Tuning a minibinder against a PemK/MazF family toxin

The target is a PemK/MazF family toxin from a type II toxin-antitoxin system of Acetobacteraceae.

Target sequence: MRRGDIVLIADRGGGDYAGKPRPAVIVQSELFPETNSITLCLLTTHMSGAPLLRVAVEPGERSGLRNTSHIQIEKLTTIRRDRVAATIGRISTEESLALNRSLAVFLGFG

Starting binder, 74 residues: MSRRERAERAIEILERLLEANPGEEPDFKAAVRRFLEALRSGDREGIREEFAEIFDAYGEREPKLALVMQFAMQ

Predicted complex (target, then binder):
């Protein structure tokens, strides 16, 4: 698993709705491959009124997504690596640059 | 942004996050302060070790802070 990979994670919320995996983008640095957990941002098909916190990802073979989706910059989640069910694709180079800029702004670096 | 500038910015951010949450667990705050000391000293091996400890213990509770630490090390 590498930064920019699009993965499916099992939804294990407090209820028993575990049959619908959630898509996410890995944002964890490749400098830390030995951690037991991994940090990712959730993807959504719902466009809210907060475009500065959203990075669009195109559907298709590269991404493995069926619909245009948006990386939710503020929905940072750290989960154990074994909760990643599958890798389905990657973001493009242009999408990666947009992600990196949005993360830097959100975190306070830029 | 140079590595030094990134580290200095990360120190500012992490110190503000600690100040904004004065009721955080003492063990967590102590671990973050050790990470900050390693950043200031430029001890890259110490930075990596402290990050790994913090991330495994607190990364699920503090994902934003954990990602700031990762940015600091690039």
């Amino acid at each position: 698993m590498r930064r920019g990979d699009i993965v499916l994670i099992a939804d294990r919320g407090g209820g028993d709705y575990a049959g619908k995996p959630r898509p996410a983008v890995i944002v964890q640095s490749e400098l830390f491959p030995e951690t037991n957990s991994i940090t990712l941002c959730l993807l959504t098909t719902h466009m809210s009124g907060a475009p500065l916190l959203r990075v669009a990802v195109e559907p298709g073979e590269r991404s493995g997504l069926r619909n245009t989706s948006h990386i939710q910059i503020e929905k940072l989640t750290t989960i154990r690596r074994d909760r990643v069910a599958a890798t389905i694709g990657r973001i493009s180079t242009e999408e990666s640059l947009a992600l990196n800029r949005s993360l830097a702004v959100f975190l306070g670096f830029g | 942004m140079s590595r030094r500038e990134r580290a200095e910015r990360a120190i500012e951010i992490l110190e503000r996050l600690l100040e904004a949450n004065p009721g955080e667990e003492p063990d967590f705050k102590a671990a973050v302060r050790r990470f900050l000391e390693a950043l200031r000293s430029g001890d890259r091996e110490g930075i990596r070790e402290e990050f790994a400890e913090i991330f495994d213990a607190y990364g699920e509770r503090e994902p934003k802070l954990a990602l700031v630490m990762q940015f600091a090390m690039q």

The target's site combines a hydrophobic patch (Val27, Leu76, Phe106, Leu107, Phe109), a loop from Gln28 to Asn36 that carries Phe32, and polar strand residues such as Thr39 and Thr78. All structures and changes in binding here come from computation, not experiment.

Each trial mutates the template, the best design so far. Mutated residues belong to the binder, and the residues they touch belong to the target.

Trial 1. Ile13, in the binder's first helix, rests against Gly108 and Phe109. What does mutating isoleucine 13 to valine do?

Prediction: The variant ranks lower. Valine keeps both neighbors but, being one carbon smaller, probably fits them less snugly. Binder Arg6 also loses Phe109, while binder Glu60 gains a hydrogen bond to Ser37.

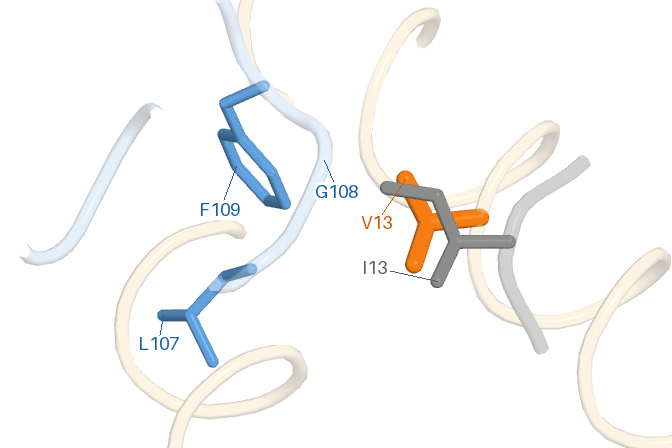
Isoleucine 13 (gray) to valine (orange), with target Leu107, Gly108 and Phe109 in blue. Dashes in these pictures mark polar contacts in a single prediction; some don't hold up in repeat predictions, and the text doesn't count them.

Trial 2. Arg9 hydrogen-bonds to the Gly108 backbone, Glu60 touches Thr78, Val68 meets Leu107 and Phe109, and Ala72 grazes Phe109. What follows from arginine 9 to histidine, glutamate 60 to valine, valine 68 to isoleucine and alanine 72 to glutamine?

Prediction: Predicted binding is far weaker. No reliable complex emerges, and no single mutation can be blamed.

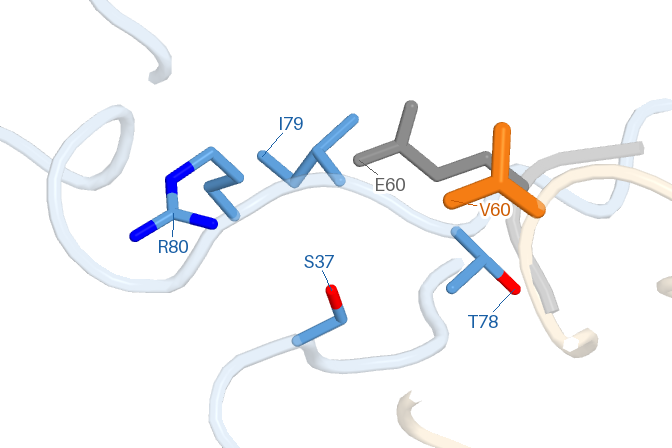
Glutamate 60 to valine, near target Ser37, Thr78 and Arg80.

Trial 3. Arg48 brushes Phe32, while Phe71 sits among Leu103, Ala104, Leu107 and Phe109. How do arginine 48 to proline and phenylalanine 71 to glycine fare?

Prediction: The pair scores far below the template, and its placement is uncertain. Proline and glycine both tend to destabilize helices, so either could be responsible.

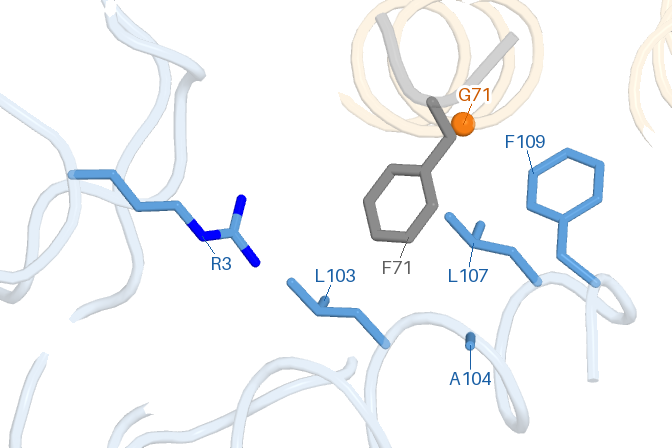
Phenylalanine 71 to glycine, near target Leu103, Leu107 and Phe109.

Trial 4. Phe51, in the third helix, lies against Phe32. What about phenylalanine 51 to leucine?

Prediction: This is computed to be unfavorable. Leucine still reaches Phe32, and binder Leu67 picks up Thr39, but an aromatic ring may cover Phe32 better.

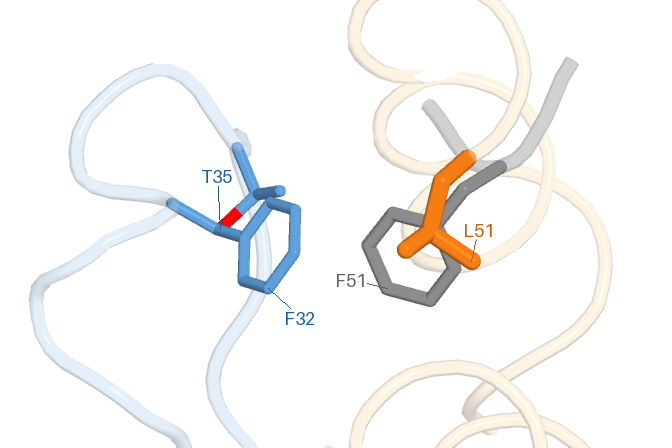
Phenylalanine 51 to leucine, beside target Phe32 and Thr35.

Trial 5. Ala72, in the fourth helix, only skims Phe109. What happens with alanine 72 to phenylalanine?

Prediction: The design ranks far lower and cannot be placed reliably. The contacts do not explain this, though the ring might crowd the binder's own fold.

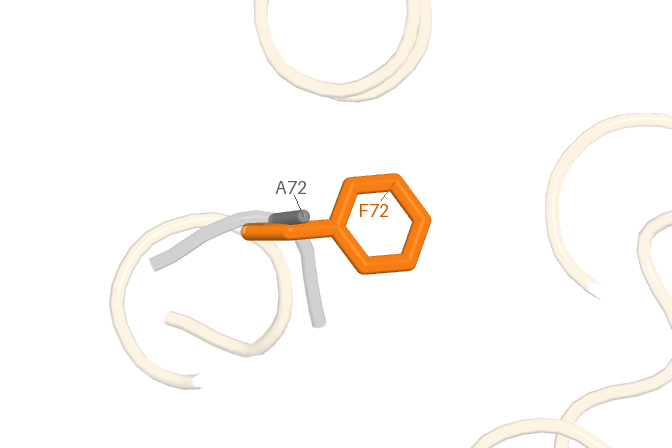
Alanine 72 to phenylalanine, with no target residue near enough to draw.

Trial 6. Arg6 touches Phe109, Asp56 hydrogen-bonds to the Asn36 backbone, Pro63 meets Leu76, and Val68 contacts Leu107 and Phe109. What comes of arginine 6 to tryptophan, aspartate 56 to serine, proline 63 to leucine and valine 68 to tryptophan?

Prediction: This is expected to be a much weaker binder, with no trustworthy bound structure. Crowding at the hydrophobic patch is one possible cause among several.

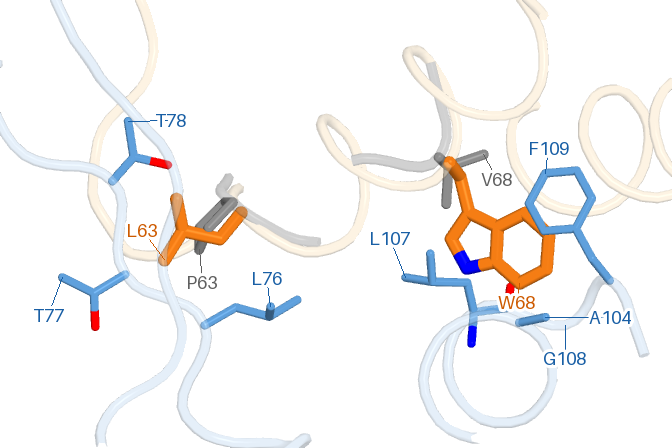
Proline 63 to leucine and valine 68 to tryptophan, overlaid on the template's pose near target Leu76, Leu107 and Phe109.

Trial 7. Gln70, in the fourth helix, hydrogen-bonds to Gln28 and the Ser29 backbone and touches Phe32. How does glutamine 70 to leucine compare?

Prediction: It scores far below the template, leaving the binding mode unresolved. Leucine's side chain cannot form hydrogen bonds, which this loop probably requires.

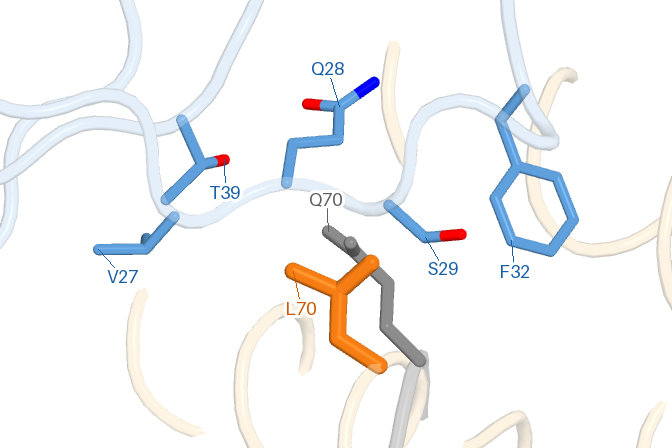
Glutamine 70 to leucine, beside target Gln28, Ser29 and Phe32.

Trial 8. Leu67, in the same helix, nestles against Val27, Leu76 and Leu107. What does leucine 67 to methionine do?

Prediction: Predicted binding is stronger, and this becomes the template. Methionine keeps those partners and adds Thr39, suggesting that a longer, flexible chain fills the space better.

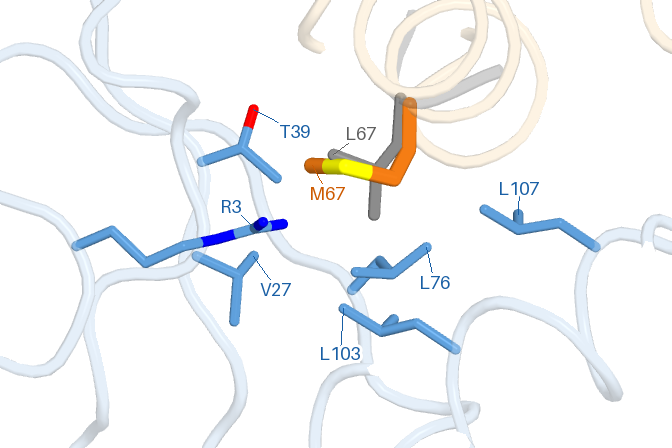
Leucine 67 to methionine, among target Val27, Thr39, Leu76 and Leu107.

Trial 9. Asp56 bonds to Asn36, while Pro63, Met67 and Phe71 line the hydrophobic patch. What about aspartate 56 to glutamate, proline 63 to histidine, methionine 67 to alanine and phenylalanine 71 to methionine?

Prediction: The set is computed to be highly unfavorable and yields no dependable complex. Lost packing at position 67 may contribute, but its effect is not isolated.

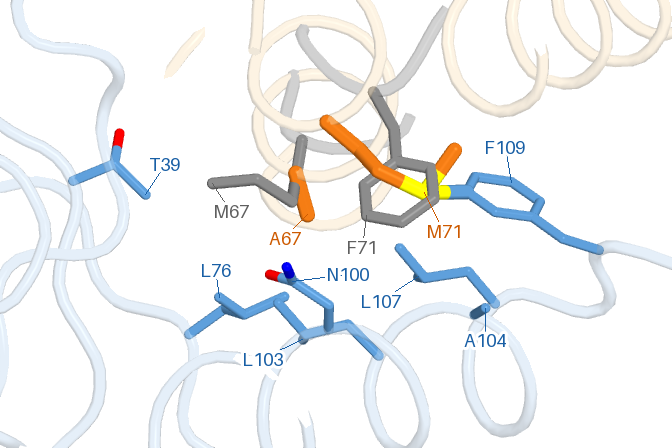
Phenylalanine 71 to methionine and methionine 67 to alanine, near target Leu76, Leu107 and Phe109.

Trial 10. Arg48 now leans on Phe32, and Ala72 just reaches Phe109. How do arginine 48 to alanine and alanine 72 to arginine fare?

Prediction: They rank far lower, without a convincing bound arrangement. Lost loop contact at position 48 or added bulk at 72 could each matter.

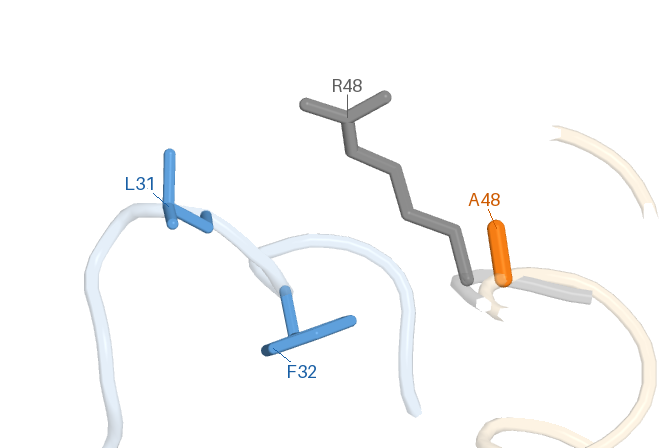
Arginine 48 to alanine, beside target Leu31 and Phe32.

Trial 11. Ala52, in the third helix, has no consistent target partner. What follows from alanine 52 to valine?

Prediction: The variant scores above the template and replaces it. Valine touches Glu34, and binder Arg48 forms a salt bridge with that residue, although binder Met1 loses Phe109. A broader hold on the loop likely helps.

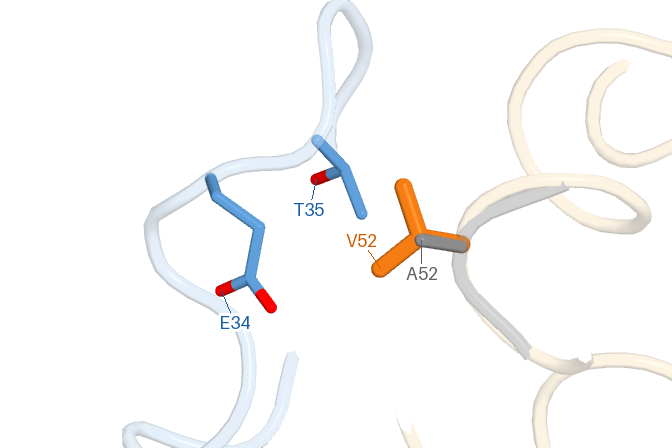
Alanine 52 to valine, beside target Glu34 and Thr35.

Trial 12. Glu49 makes no lasting target contact, Phe51 touches Phe32, Phe55 spans Gln28, Thr35, Ser37, Ile38 and Thr78, and Phe71 meets Leu103, Ala104, Leu107 and Phe109. What happens with glutamate 49 to arginine, phenylalanine 51 to tyrosine, phenylalanine 55 to valine and phenylalanine 71 to histidine?

Prediction: The design ranks higher, and all four mutations carry forward. Tyr51 covers Phe32, Pro33 and Thr35, Val55 keeps only Thr35, His71 keeps only Phe109, and Arg49 stays unengaged. Binder Arg48 trades its earlier contacts, salt bridge included, for Pro33, while binder Val52 gains Pro33 and binder Pro63 gains Thr77. A smaller residue 55 may let the loop settle against tyrosine, but the credit cannot be divided.

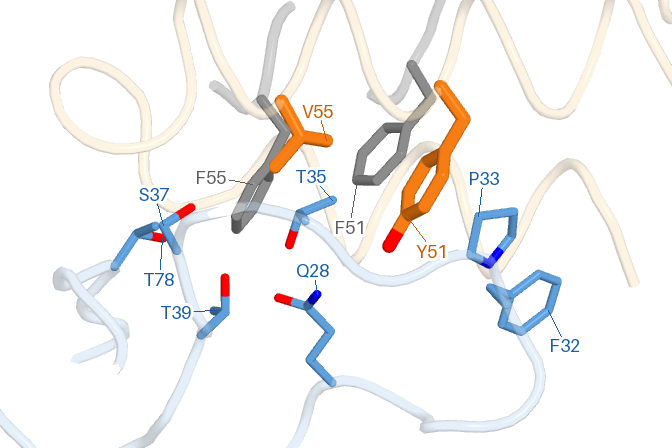
Phenylalanine 55 to valine and phenylalanine 51 to tyrosine, near target Phe32, Pro33 and Thr35.

Trial 13. Lys64, in the fourth helix, lies along Leu76, Phe106 and Leu107. What does lysine 64 to tyrosine do?

Prediction: Predicted binding is much weaker, and the complex is uncertain. A rigid ring may not fit where lysine's slender chain does.

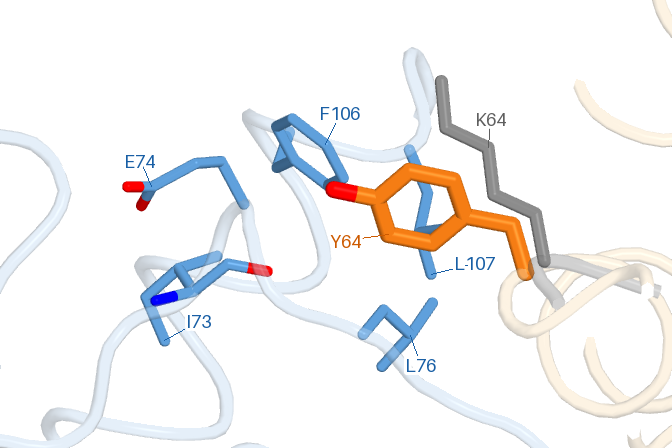
Lysine 64 to tyrosine, overlaid on the template's pose near target Glu74, Leu76 and Phe106.

Trial 14. Ile13 contacts Gly108 and Phe109, and Val55 contacts Thr35. What comes of isoleucine 13 to valine with valine 55 to asparagine?

Prediction: The pair ranks far lower, with no reliable placement. Val13 alone was computed to be unfavorable on the starting design, and asparagine, polar and poorly suited to helices, may add to the cost.

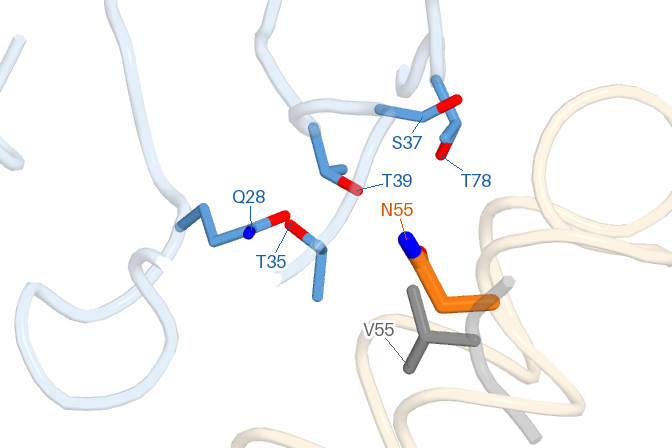
Valine 55 to asparagine, near target Gln28, Thr35 and Ser37.

Trial 15. Ala66 lightly touches Gln28 and Thr39, and the terminal Gln74 grazes Phe32. How do alanine 66 to valine and glutamine 74 to serine compare?

Prediction: This is expected to be a stronger binder and becomes the template. Both positions stay marginal, with Val66 also brushing Thr78, while binder Gln70 regains packing against Gln28. These small shifts do not clearly explain the gain.

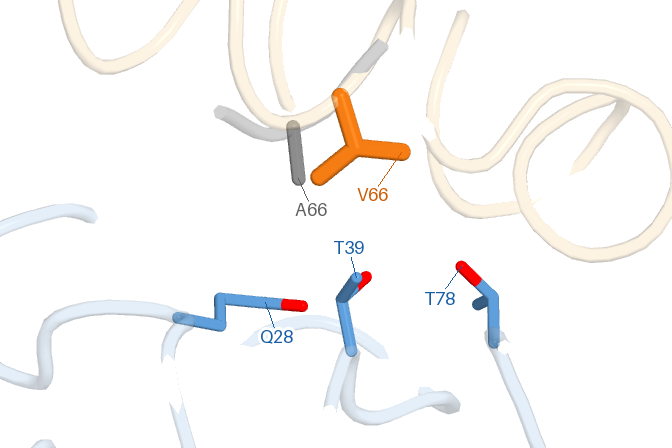
Alanine 66 to valine, near target Gln28, Thr39 and Thr78.

Trial 16. Lys64 now rests on Phe106 and Leu107. How does lysine 64 to tyrosine fare on this template?

Prediction: It again scores far below, without a credible complex, strengthening the inference that this spot needs lysine's flexibility or charge.

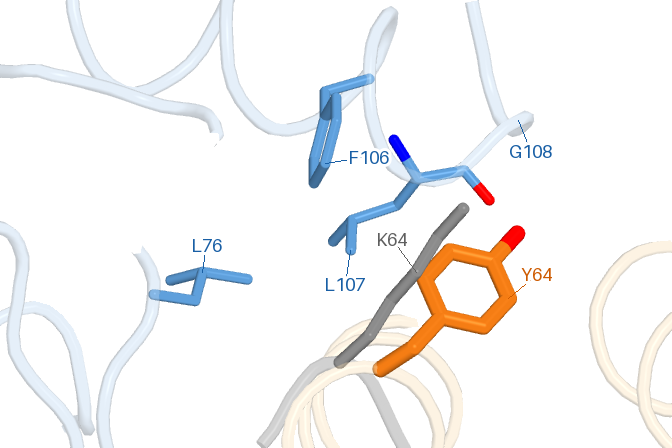
Lysine 64 to tyrosine, overlaid on the template's pose near target Leu76, Phe106 and Leu107.

Trial 17. Arg48, in the third helix, sits against Pro33. What about arginine 48 to glutamine?

Prediction: This is computed to be strongly unfavorable, and the binder's position becomes unclear. Arginine's reach or charge may matter, consistent with the earlier proline and alanine variants.

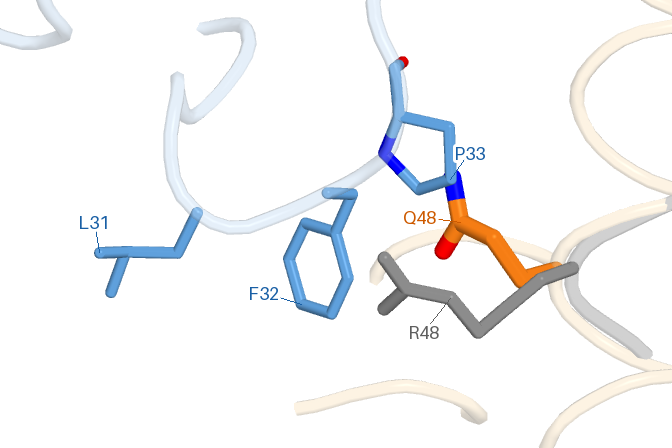
Arginine 48 to glutamine, overlaid on the template's pose near target Leu31, Phe32 and Pro33.

Trial 18. Pro63, early in the fourth helix, touches Leu76 and Thr77. What does proline 63 to asparagine do?

Prediction: The variant ranks far lower. Asparagine keeps both contacts and adds hydrogen bonds to Leu76 and Thr78. Despite other new bonds elsewhere, binder Arg48 and Tyr51 lose Pro33, and Tyr51 loses its hydrogen bond to Gln28. Proline's rigidity may keep the wider interface aligned.

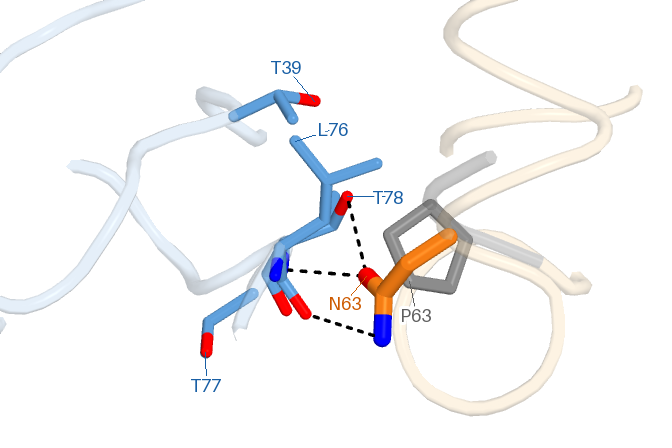
Proline 63 to asparagine, beside target Leu76, Thr77 and Thr78.

The best design comes from trial 15, with predicted binding far stronger than at the start. It carries Arg49, Tyr51, Val52, Val55, Val66, Met67, His71 and Ser74, and its interface is modelled with confidence.

Final sequence: MSRRERAERAIEILERLLEANPGEEPDFKAAVRRFLEALRSGDREGIRREYVEIVDAYGEREPKLVMVMQHAMS

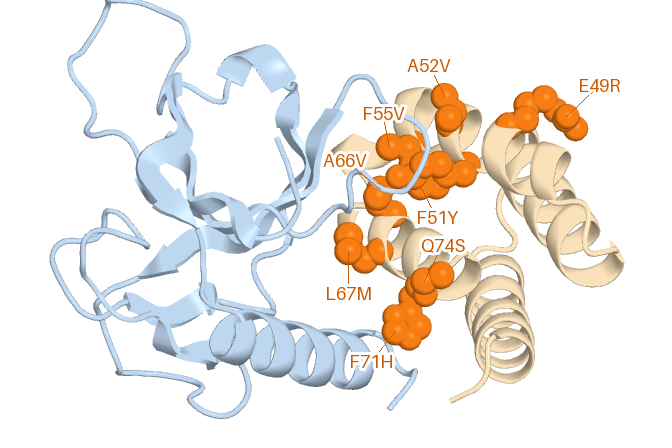
The final complex, with the target pale blue, the binder pale orange and side chains that differ from the start as orange spheres.

At the target's hydrophobic patch, the predictions favor well-fitted, mostly aliphatic binder side chains: isoleucine at 13, proline at 63, lysine at 64 and methionine at 67, with Val68 alongside. At the target's loop, they favor arginine at 48, an aromatic ring at 51, valine at 52 and a hydrogen-bonding glutamine at 70. Binder Arg9, Asp56 and Gly59 supply further hydrogen bonds, and binder Glu60 forms a salt bridge with target Arg80.

The predictions disfavor aromatic bulk at binder positions 64 and 72, smaller side chains at 13, 48 and 51, and leucine at 70. They also warn against trading Pro63 for extra hydrogen bonds, since more contacts at one position need not mean stronger predicted binding overall.